A Minibinder for an Archaeal 16S rRNA Aminocarboxypropyltransferase

The starting design is an 84-residue helical minibinder that rests its first and fourth helices against the target, an archaeal 16S rRNA aminocarboxypropyltransferase.

Target sequence: MELHVRYEGDDDPTKCTARKLARFDLTELHRTDRAAPRGVILNPHADQALSPADAPRAEDRGLVALDCSWESAERAMFTLGGIHRALPFLVAGNPVNFGRPMELTTVEALAAALCIFGQDAYAEEILSKFTWGHTFLELNEEPLRRYAECEDSAEVVAVQGEYLDRE

Starting design: MSARNKLLRKAARMQIEMAADENLGPRAKEMSEADADRAHDTAMDRLSRGEELTAADLAQFQPFGFTDAQLRDLHRKVRRIFEN

Here is the predicted structure of the unmutated complex.
């Protein structure tokens, strides 16, 4: 499965995980929407949650993370081709946002998708470039496993509802 | 216990273990799972109600070798996990 990042060149150190992955030849960076493959696009604005049903598209056409502003990700819904999917509820393992919902770095977002697609060894490989990377997988072991056991987006949404319930 | 609460307690426990590892490296001590569970349960009960940890709550962390300053830092980090 090819890994790609649509990248805007933000100076935020937590967003620099894409550059590190590219230096290890683990991802390809794209500065334009046209250059990015029309695969599965990880976009928080998507109407549909990522699920195992998306794995064939990602294997055939690539997996693309967005490393850009919230506003640019919103525009990408209309300008970046492919199928857009939102990650389900997960908790950040990176040291800047440890324990916070949905404050994932780019490598955490890619690793989460790989786990949902049943590619745990590949998720471990990309996270191994970061001293804190194993923390993300340890923290989210149960939700990621449960999401990976789902058949489709509706089942993923049902599972994440248990983690959104505050009762 | 809800799935959310299990996940947040796990995050809080990992926060405590990472702090203990940083601290205990020179001291050659390890935090046992049972000791971490007791300290975590007390802190979680208090923080889930929106309360501050008491001196008695903080004393439960002292067997892990934390100084008072380290305990205050750890308290702040764990509380943040339960904040929205």
């Amino acid at each position: 499965m090819e890994l790609h990042v649509r990248y805007e060149g933000d100076d935020d150190p937590t967003k620099c995980t894409a550059r590190k992955l590219a230096r290890f030849d683990l991802t390809e960076l794209h500065r334009t929407d046209r250059a990015a493959p029309r695969g599965v696009i990880l976009n928080p604005h998507a109407d549909q949650a990522l699920s195992p049903a998306d794995a064939p598209r990602a294997e055939d056409r690539g997996l693309v993370a967005l490393d850009c502003s919230w506003e640019s990700a919103e525009r990408a819904m209309f300008t970046l081709g492919g199928i857009h999917r939102a990650l389900p509820f997960l908790v950040a393992g990176n040291p800047v946002n440890f324990g916070r919902p949905m404050e994932l770095t780019t490598v955490e977002a890619l690793a989460a998708a790989l786990c949902i697609f049943g590619q745990d060894a590949y998720a471990e490989e990309i996270l191994s470039k970061f001293t804190w990377g194993h923390t993300f997988l340890e923290l989210n072991e149960e939700p990621l496993r449960r999401y990976a056991e789902c058949e489709d987006s509706a089942e993923v949404v049902a599972v994440q509802g248990e983690y959104l319930d505050r009762e | 216990m809800s799935a959310r609460n299990k996940l947040l307690r796990k995050a809080a426990r990992m926060q405590i273990e990472m702090a203990a590892d940083e601290n205990l490296g020179p001291r050659a001590k390890e935090m046992s799972e049972a000791d971490a569970d007791r300290a975590h349960d007390t802190a979680m009960d208090r923080l889930s109600r929106g309360e501050e940890l008491t001196a008695a709550d903080l004393a439960q962390f002292q067997p892990f070798g934390f100084t008072d300053a380290q305990l205050r830092d750890l308290h702040r980090k764990v509380r943040r996990i339960f904040e929205n």

Binder helix 1 runs from the target's Y163, past L139, to F98, while helix 4 meets the target loop at F98, G99 and R100. Residues numbered up to 84 here are the binder's, and higher ones are the target's. All structures, and all verdicts on whether binding rises, falls or holds, are computed rather than measured. Each mutant is built on, and compared with, the baseline, the best design so far.

What happens with L7->E + A11->M + Q15->V + M18->I? All lie in helix 1: L7 packs against the target's F89, V91, L139 and Y163, A11 against L139, and Q15 and M18 against F98.

Prediction: Binding is predicted to be much weaker, and the mutant has no reliable placement. Putting a charge into L7's hydrophobic pocket is a plausible cause, though the other mutations may share the blame.

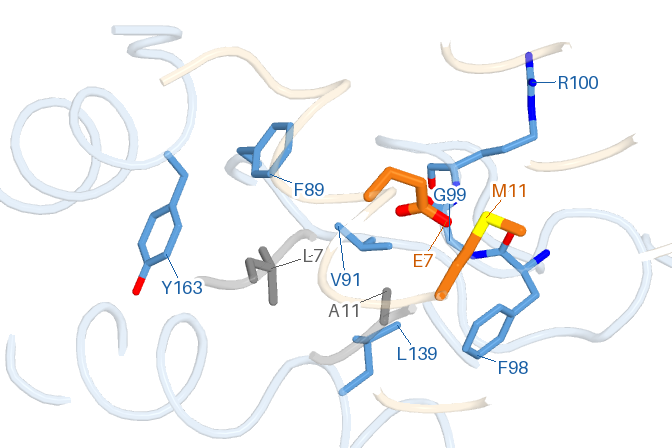
L7->E and A11->M overlaid on the baseline pose near target F89, V91, L139 and Y163, with old side chains gray, new ones orange and target residues blue. Here and below, any dashes link polar atoms that lie close in one sampled model; only those that persist from model to model count as bonds in the text.

What about K10->R + M14->K? K10 hydrogen-bonds to the backbone of target E138 and leans on L139, while M14 lies against T135, E138 and L139.

Prediction: The predicted effect is negative, and the pose becomes uncertain. Lysine's charged tip may suit this spot less well than nonpolar methionine, but its effect cannot be separated from the arginine's.

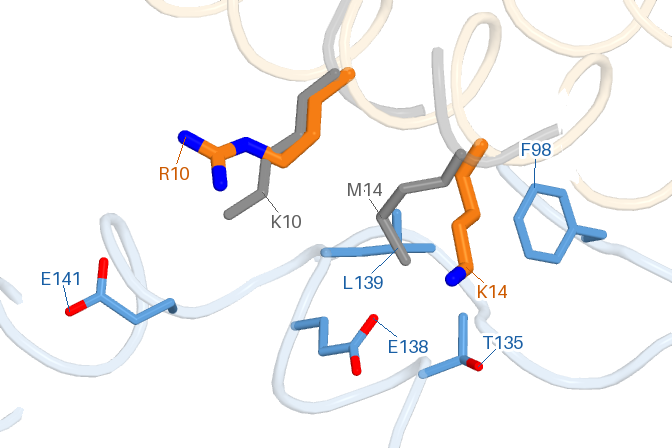
M14->K and K10->R near target T135, E138 and L139.

Suppose M14->N alone changes the side chain facing target T135, E138 and L139?

Prediction: This is predicted to be highly damaging, leaving no dependable pose. Asparagine is shorter and more polar, so it probably cannot cover the surface that methionine does.

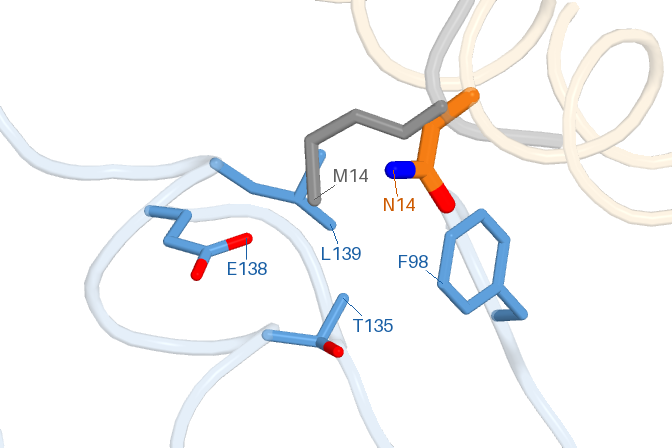
M14->N beside target F98, T135, E138 and L139.

How does A11->Y + M14->N + R80->W + N84->Y fare? A11 and M14 share target L139, R80 in helix 4 lies against the similarly charged R100, and the terminal N84 grazes R166.

Prediction: The mutant is predicted to bind far more weakly, with its position unresolved. M14->N does that on its own, so we learn little about the aromatic additions.

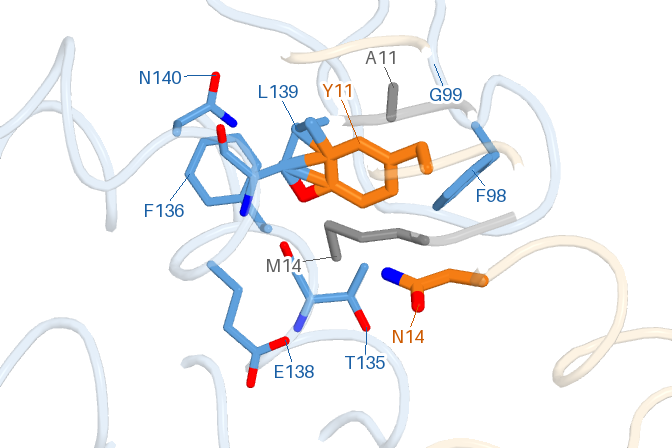
A11->Y and M14->N near target F98, T135, E138 and L139.

What does S2->G do? The serine, in the binder's opening loop, only brushes target D165 and E167.

Prediction: It is predicted to be harmless, and the baseline stays. Glycine makes no lasting contact, suggesting that the serine adds little.

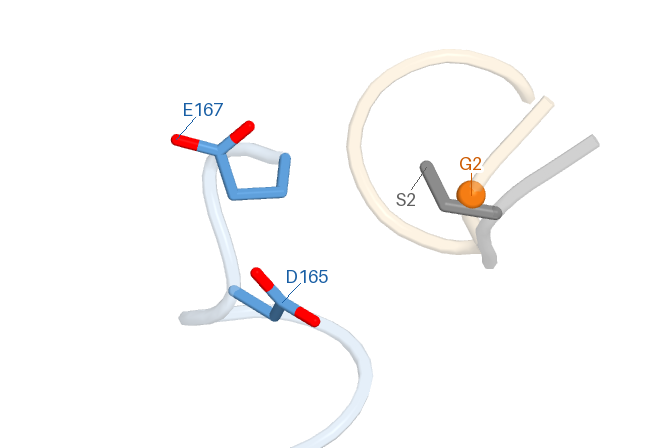
S2->G near target D165 and E167.

Would K6->N + L7->M make a difference? K6 has no regular partner on the target, whereas L7 sits among F89, V91, L139 and Y163.

Prediction: Predicted binding is weaker, and no clear pose emerges. Methionine is still hydrophobic, so the pocket may prefer leucine's branched shape. Alternatively, asparagine, a poor helix former, may unsettle helix 1.

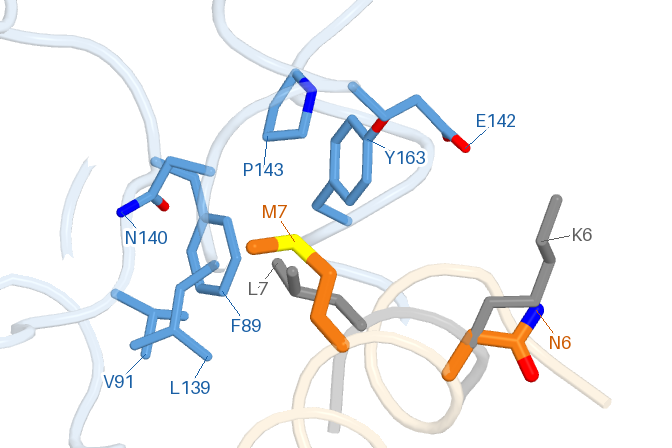
L7->M and K6->N near target F89, V91, L139 and Y163.

And S2->G + A11->N? S2 skims target D165 and E167, and A11 rests on L139.

Prediction: The predicted effect is strongly negative, with the docking left in doubt. Since S2->G alone changes little, asparagine is the likely cause, bringing extra bulk and a polar group against a leucine.

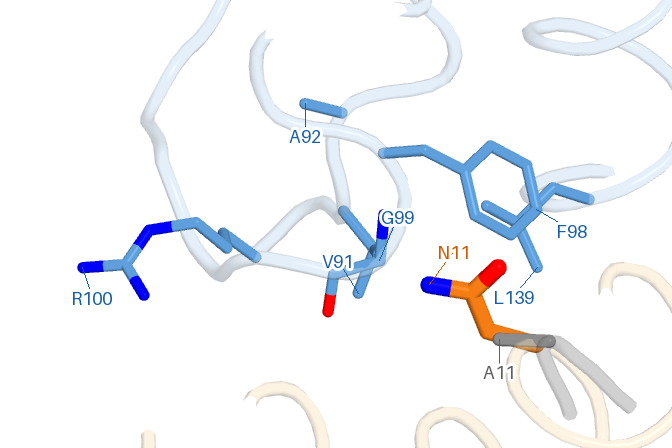
A11->N overlaid on the baseline pose near target V91, F98 and L139.

What if A11->W puts a large hydrophobic ring where alanine meets target L139?

Prediction: The mutation is predicted to be very harmful, and the binder finds no convincing position. Polar and nonpolar replacements alike have now appeared in poorer mutants, and all are larger than alanine, which suggests a shortage of room.

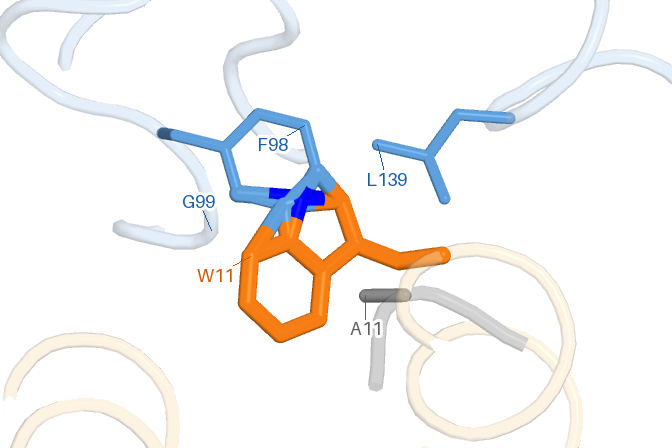
A11->W beside target F98, G99 and L139.

Where does H40->F + N84->D take us? H40, in helix 2, makes no steady contact with the target, and N84 just reaches R166.

Prediction: The mutant is predicted to bind more tightly and becomes the baseline. D84 forms a salt bridge with target R166, while F40 stays out of contact. Nearby, binder R80 gains a salt bridge with E103, and binder E83 a backbone hydrogen bond to R100. An acid facing arginine is an appealing explanation, but F40 could also help through the binder's fold.

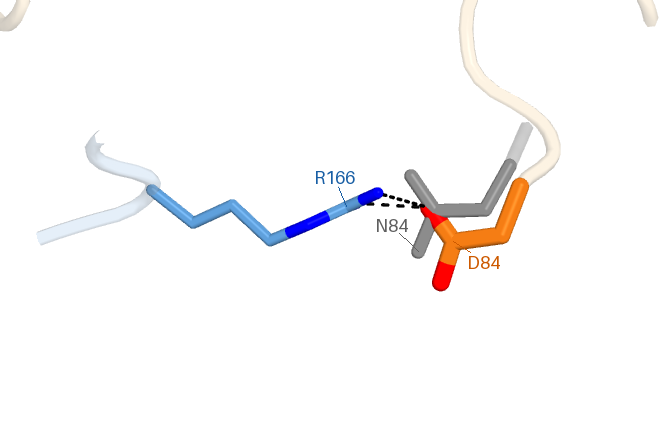
N84->D beside target R166.

On this baseline, what comes of K10->Q + M14->F? K10 still bonds to the target's E138 backbone and touches L139, and M14 contacts F98 as well as T135, E138 and L139.

Prediction: Predicted binding is far weaker, without a trustworthy pose. A rigid ring may not fit where flexible methionine does, and glutamine may fall short of lysine's backbone partner.

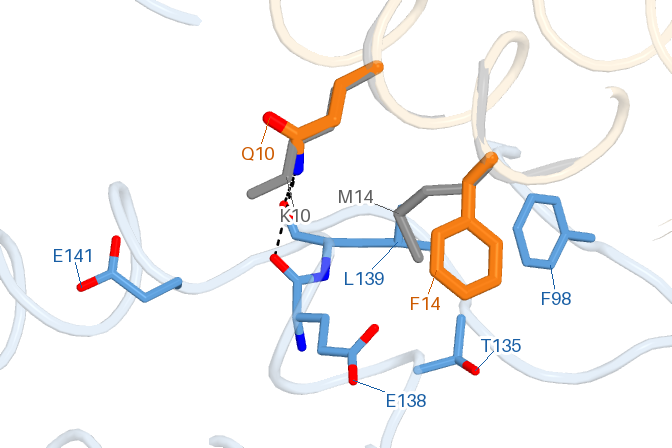
M14->F and K10->Q near target F98, T135, E138 and L139.

Does S2->G behave differently now that S2 rests against target E167 and makes a backbone hydrogen bond to it?

Prediction: Again it is predicted to be tolerated, and the baseline is kept. Glycine has only a faint contact with E167, so that peripheral bond seems dispensable.

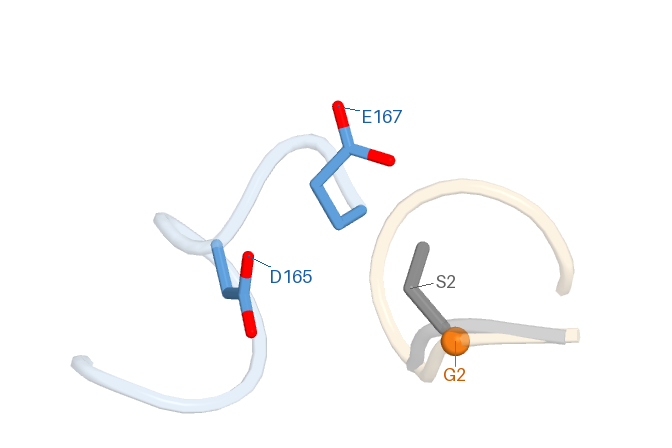
S2->G beside target D165 and E167.

What should we expect from R4->A + L8->R + R80->Q + E83->Q? R4 packs on target F89, Y163 and R166 and bonds to the Y163 backbone, while L8 grazes V91 and G99. R80 hydrogen-bonds with V96, N97 and R100 and pairs with E103. E83 has its backbone bond to R100.

Prediction: The combination is predicted to be severely damaging. A4 keeps only its packing on Y163, Q80 only the backbone bond to R100, and R8 and Q83 merely brush P101 and R100, respectively. Binder K6 gains a salt bridge with E142 and L7 reaches P143, but L7 loses L139 and A3 loses E162. Removing long arginines at both helices probably loosens the fit, though no mutation is tested alone.

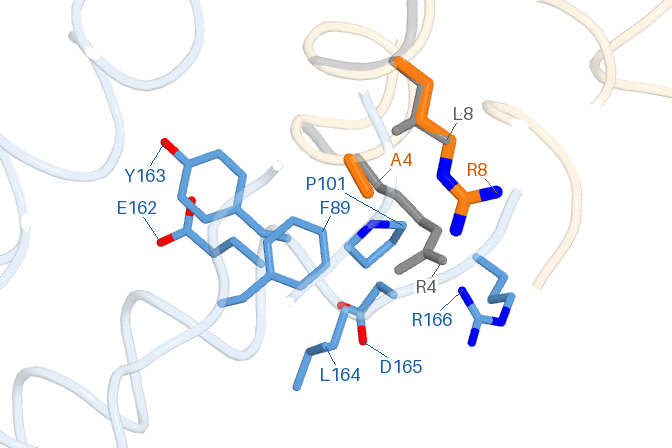
R4->A and L8->R near target F89, P101, Y163 and R166.

How about L8->F + K10->M + Q15->R + E83->I? L8 lightly touches target V91 and G99, K10 holds E138 and L139, Q15 lies on F98, and E83 bonds to R100.

Prediction: The predicted effect is sharply negative, and the placement is unreliable. Methionine cannot donate lysine's side-chain hydrogen bond, one possible reason among several.

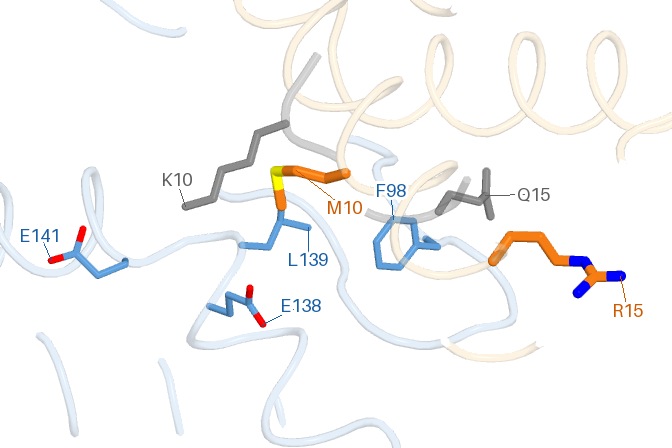
K10->M and Q15->R overlaid on the baseline pose near target F98, E138 and L139.

What follows from Q15->L alone, where glutamine lies on the ring of target F98?

Prediction: Predicted binding is about the same, so glutamine stays. Leucine also packs on F98, but binder I81 loses its contact with that ring. The amide appears unnecessary, yet extra hydrophobicity brings no evident gain.

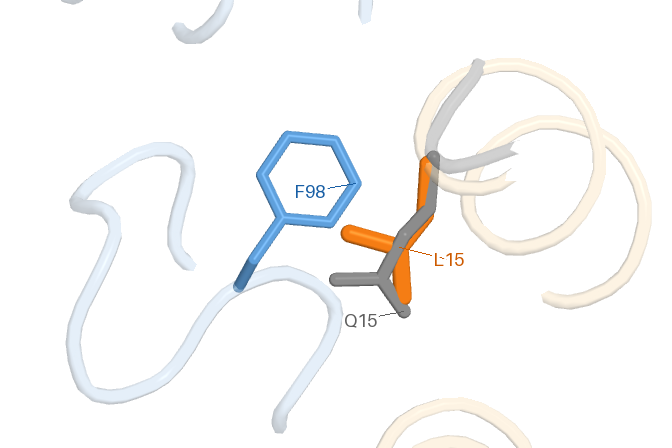
Q15->L beside target F98.

What is the effect of A11->E + M14->Q? Both original residues touch target L139, and M14 also reaches F98, T135 and E138.

Prediction: The mutant is predicted to bind much more weakly, with no settled pose. Glutamate probably crowds alanine's space and buries a charge, while glutamine offers roughly methionine's length without its nonpolar character.

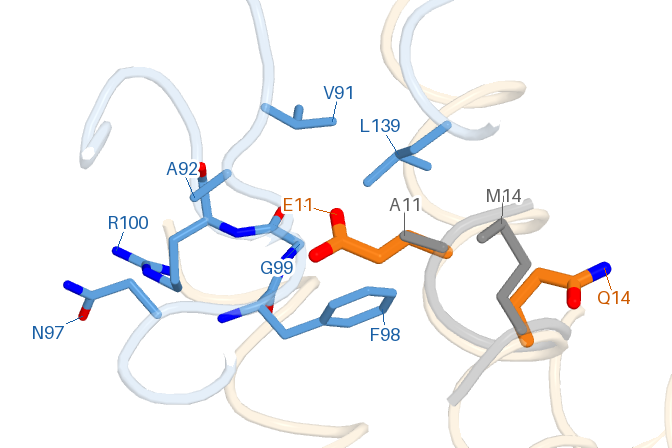
M14->Q and A11->E overlaid on the baseline pose near target V91, F98 and L139.

What of E17->R + S32->T + A39->M + R76->F? These sit in helix 1, a loop, helix 2 and helix 4, respectively, and none is in steady contact with the target.

Prediction: Predicted binding is stronger, and all four enter the baseline. The new residues make no steady contact either, so the interface does not explain the gain. A better-supported fold is one possibility.

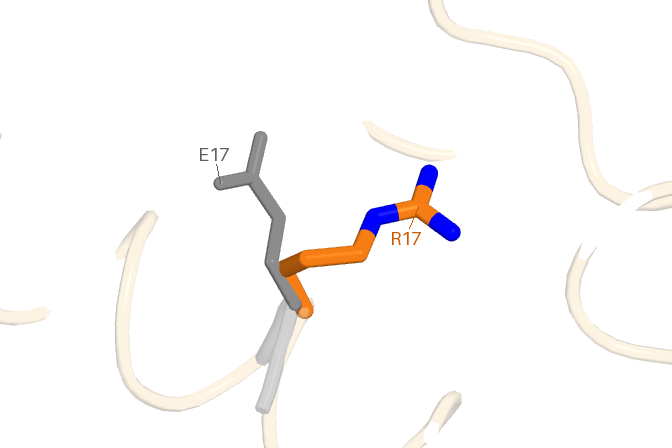
E17->R, with no target residue close enough to be drawn.

And M31->F, at a binder loop position with no regular target partner?

Prediction: It is predicted to be advantageous and is kept. F31 also lacks a steady target contact, so the benefit belongs to this mutation but is presumably indirect.

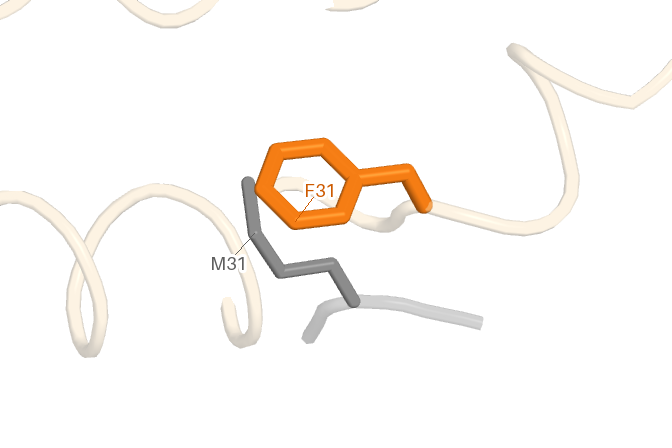
M31->F, with no target residue near enough to be shown.

That mutant is the best design overall, carrying E17->R + M31->F + S32->T + A39->M + H40->F + R76->F + N84->D. Its predicted binding is much stronger than the starting design's, and its interface is modelled with confidence.

Final design: MSARNKLLRKAARMQIRMAADENLGPRAKEFTEADADRMFDTAMDRLSRGEELTAADLAQFQPFGFTDAQLRDLHFKVRRIFED

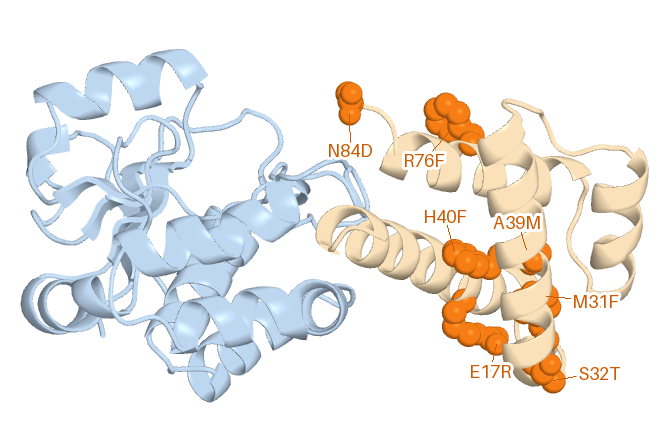
The whole final complex, with the target pale blue, the binder pale orange and side chains that differ from the start as orange spheres.

What, then, does this target want? The predictions favor a closely fitted, largely nonpolar face on helix 1: leucine at 7 against target V91, L139 and Y163, a small alanine at 11 against F98 and L139, and flexible methionine at 14 against F98, E138 and L139. Binder A3 meets E162 and Y163, while Q15, M18 and I81 cover F98, with leucine also acceptable at 15.

Around this face, the predictions favor long basic side chains that reach the target's backbone: R4 to Y163, K10 to E138 and L139, and R80 to V96, though these are only ever changed alongside other residues. An acid at 84 may help, but its salt bridge to R166, like R80's to E103, is not among the final design's steady contacts. The predictions argue against bulk at 11, against short or polar residues at 14 and, less directly, against replacing L7. They favor preserving this interface and seeking gains elsewhere in the binder, where most of the retained mutations lie.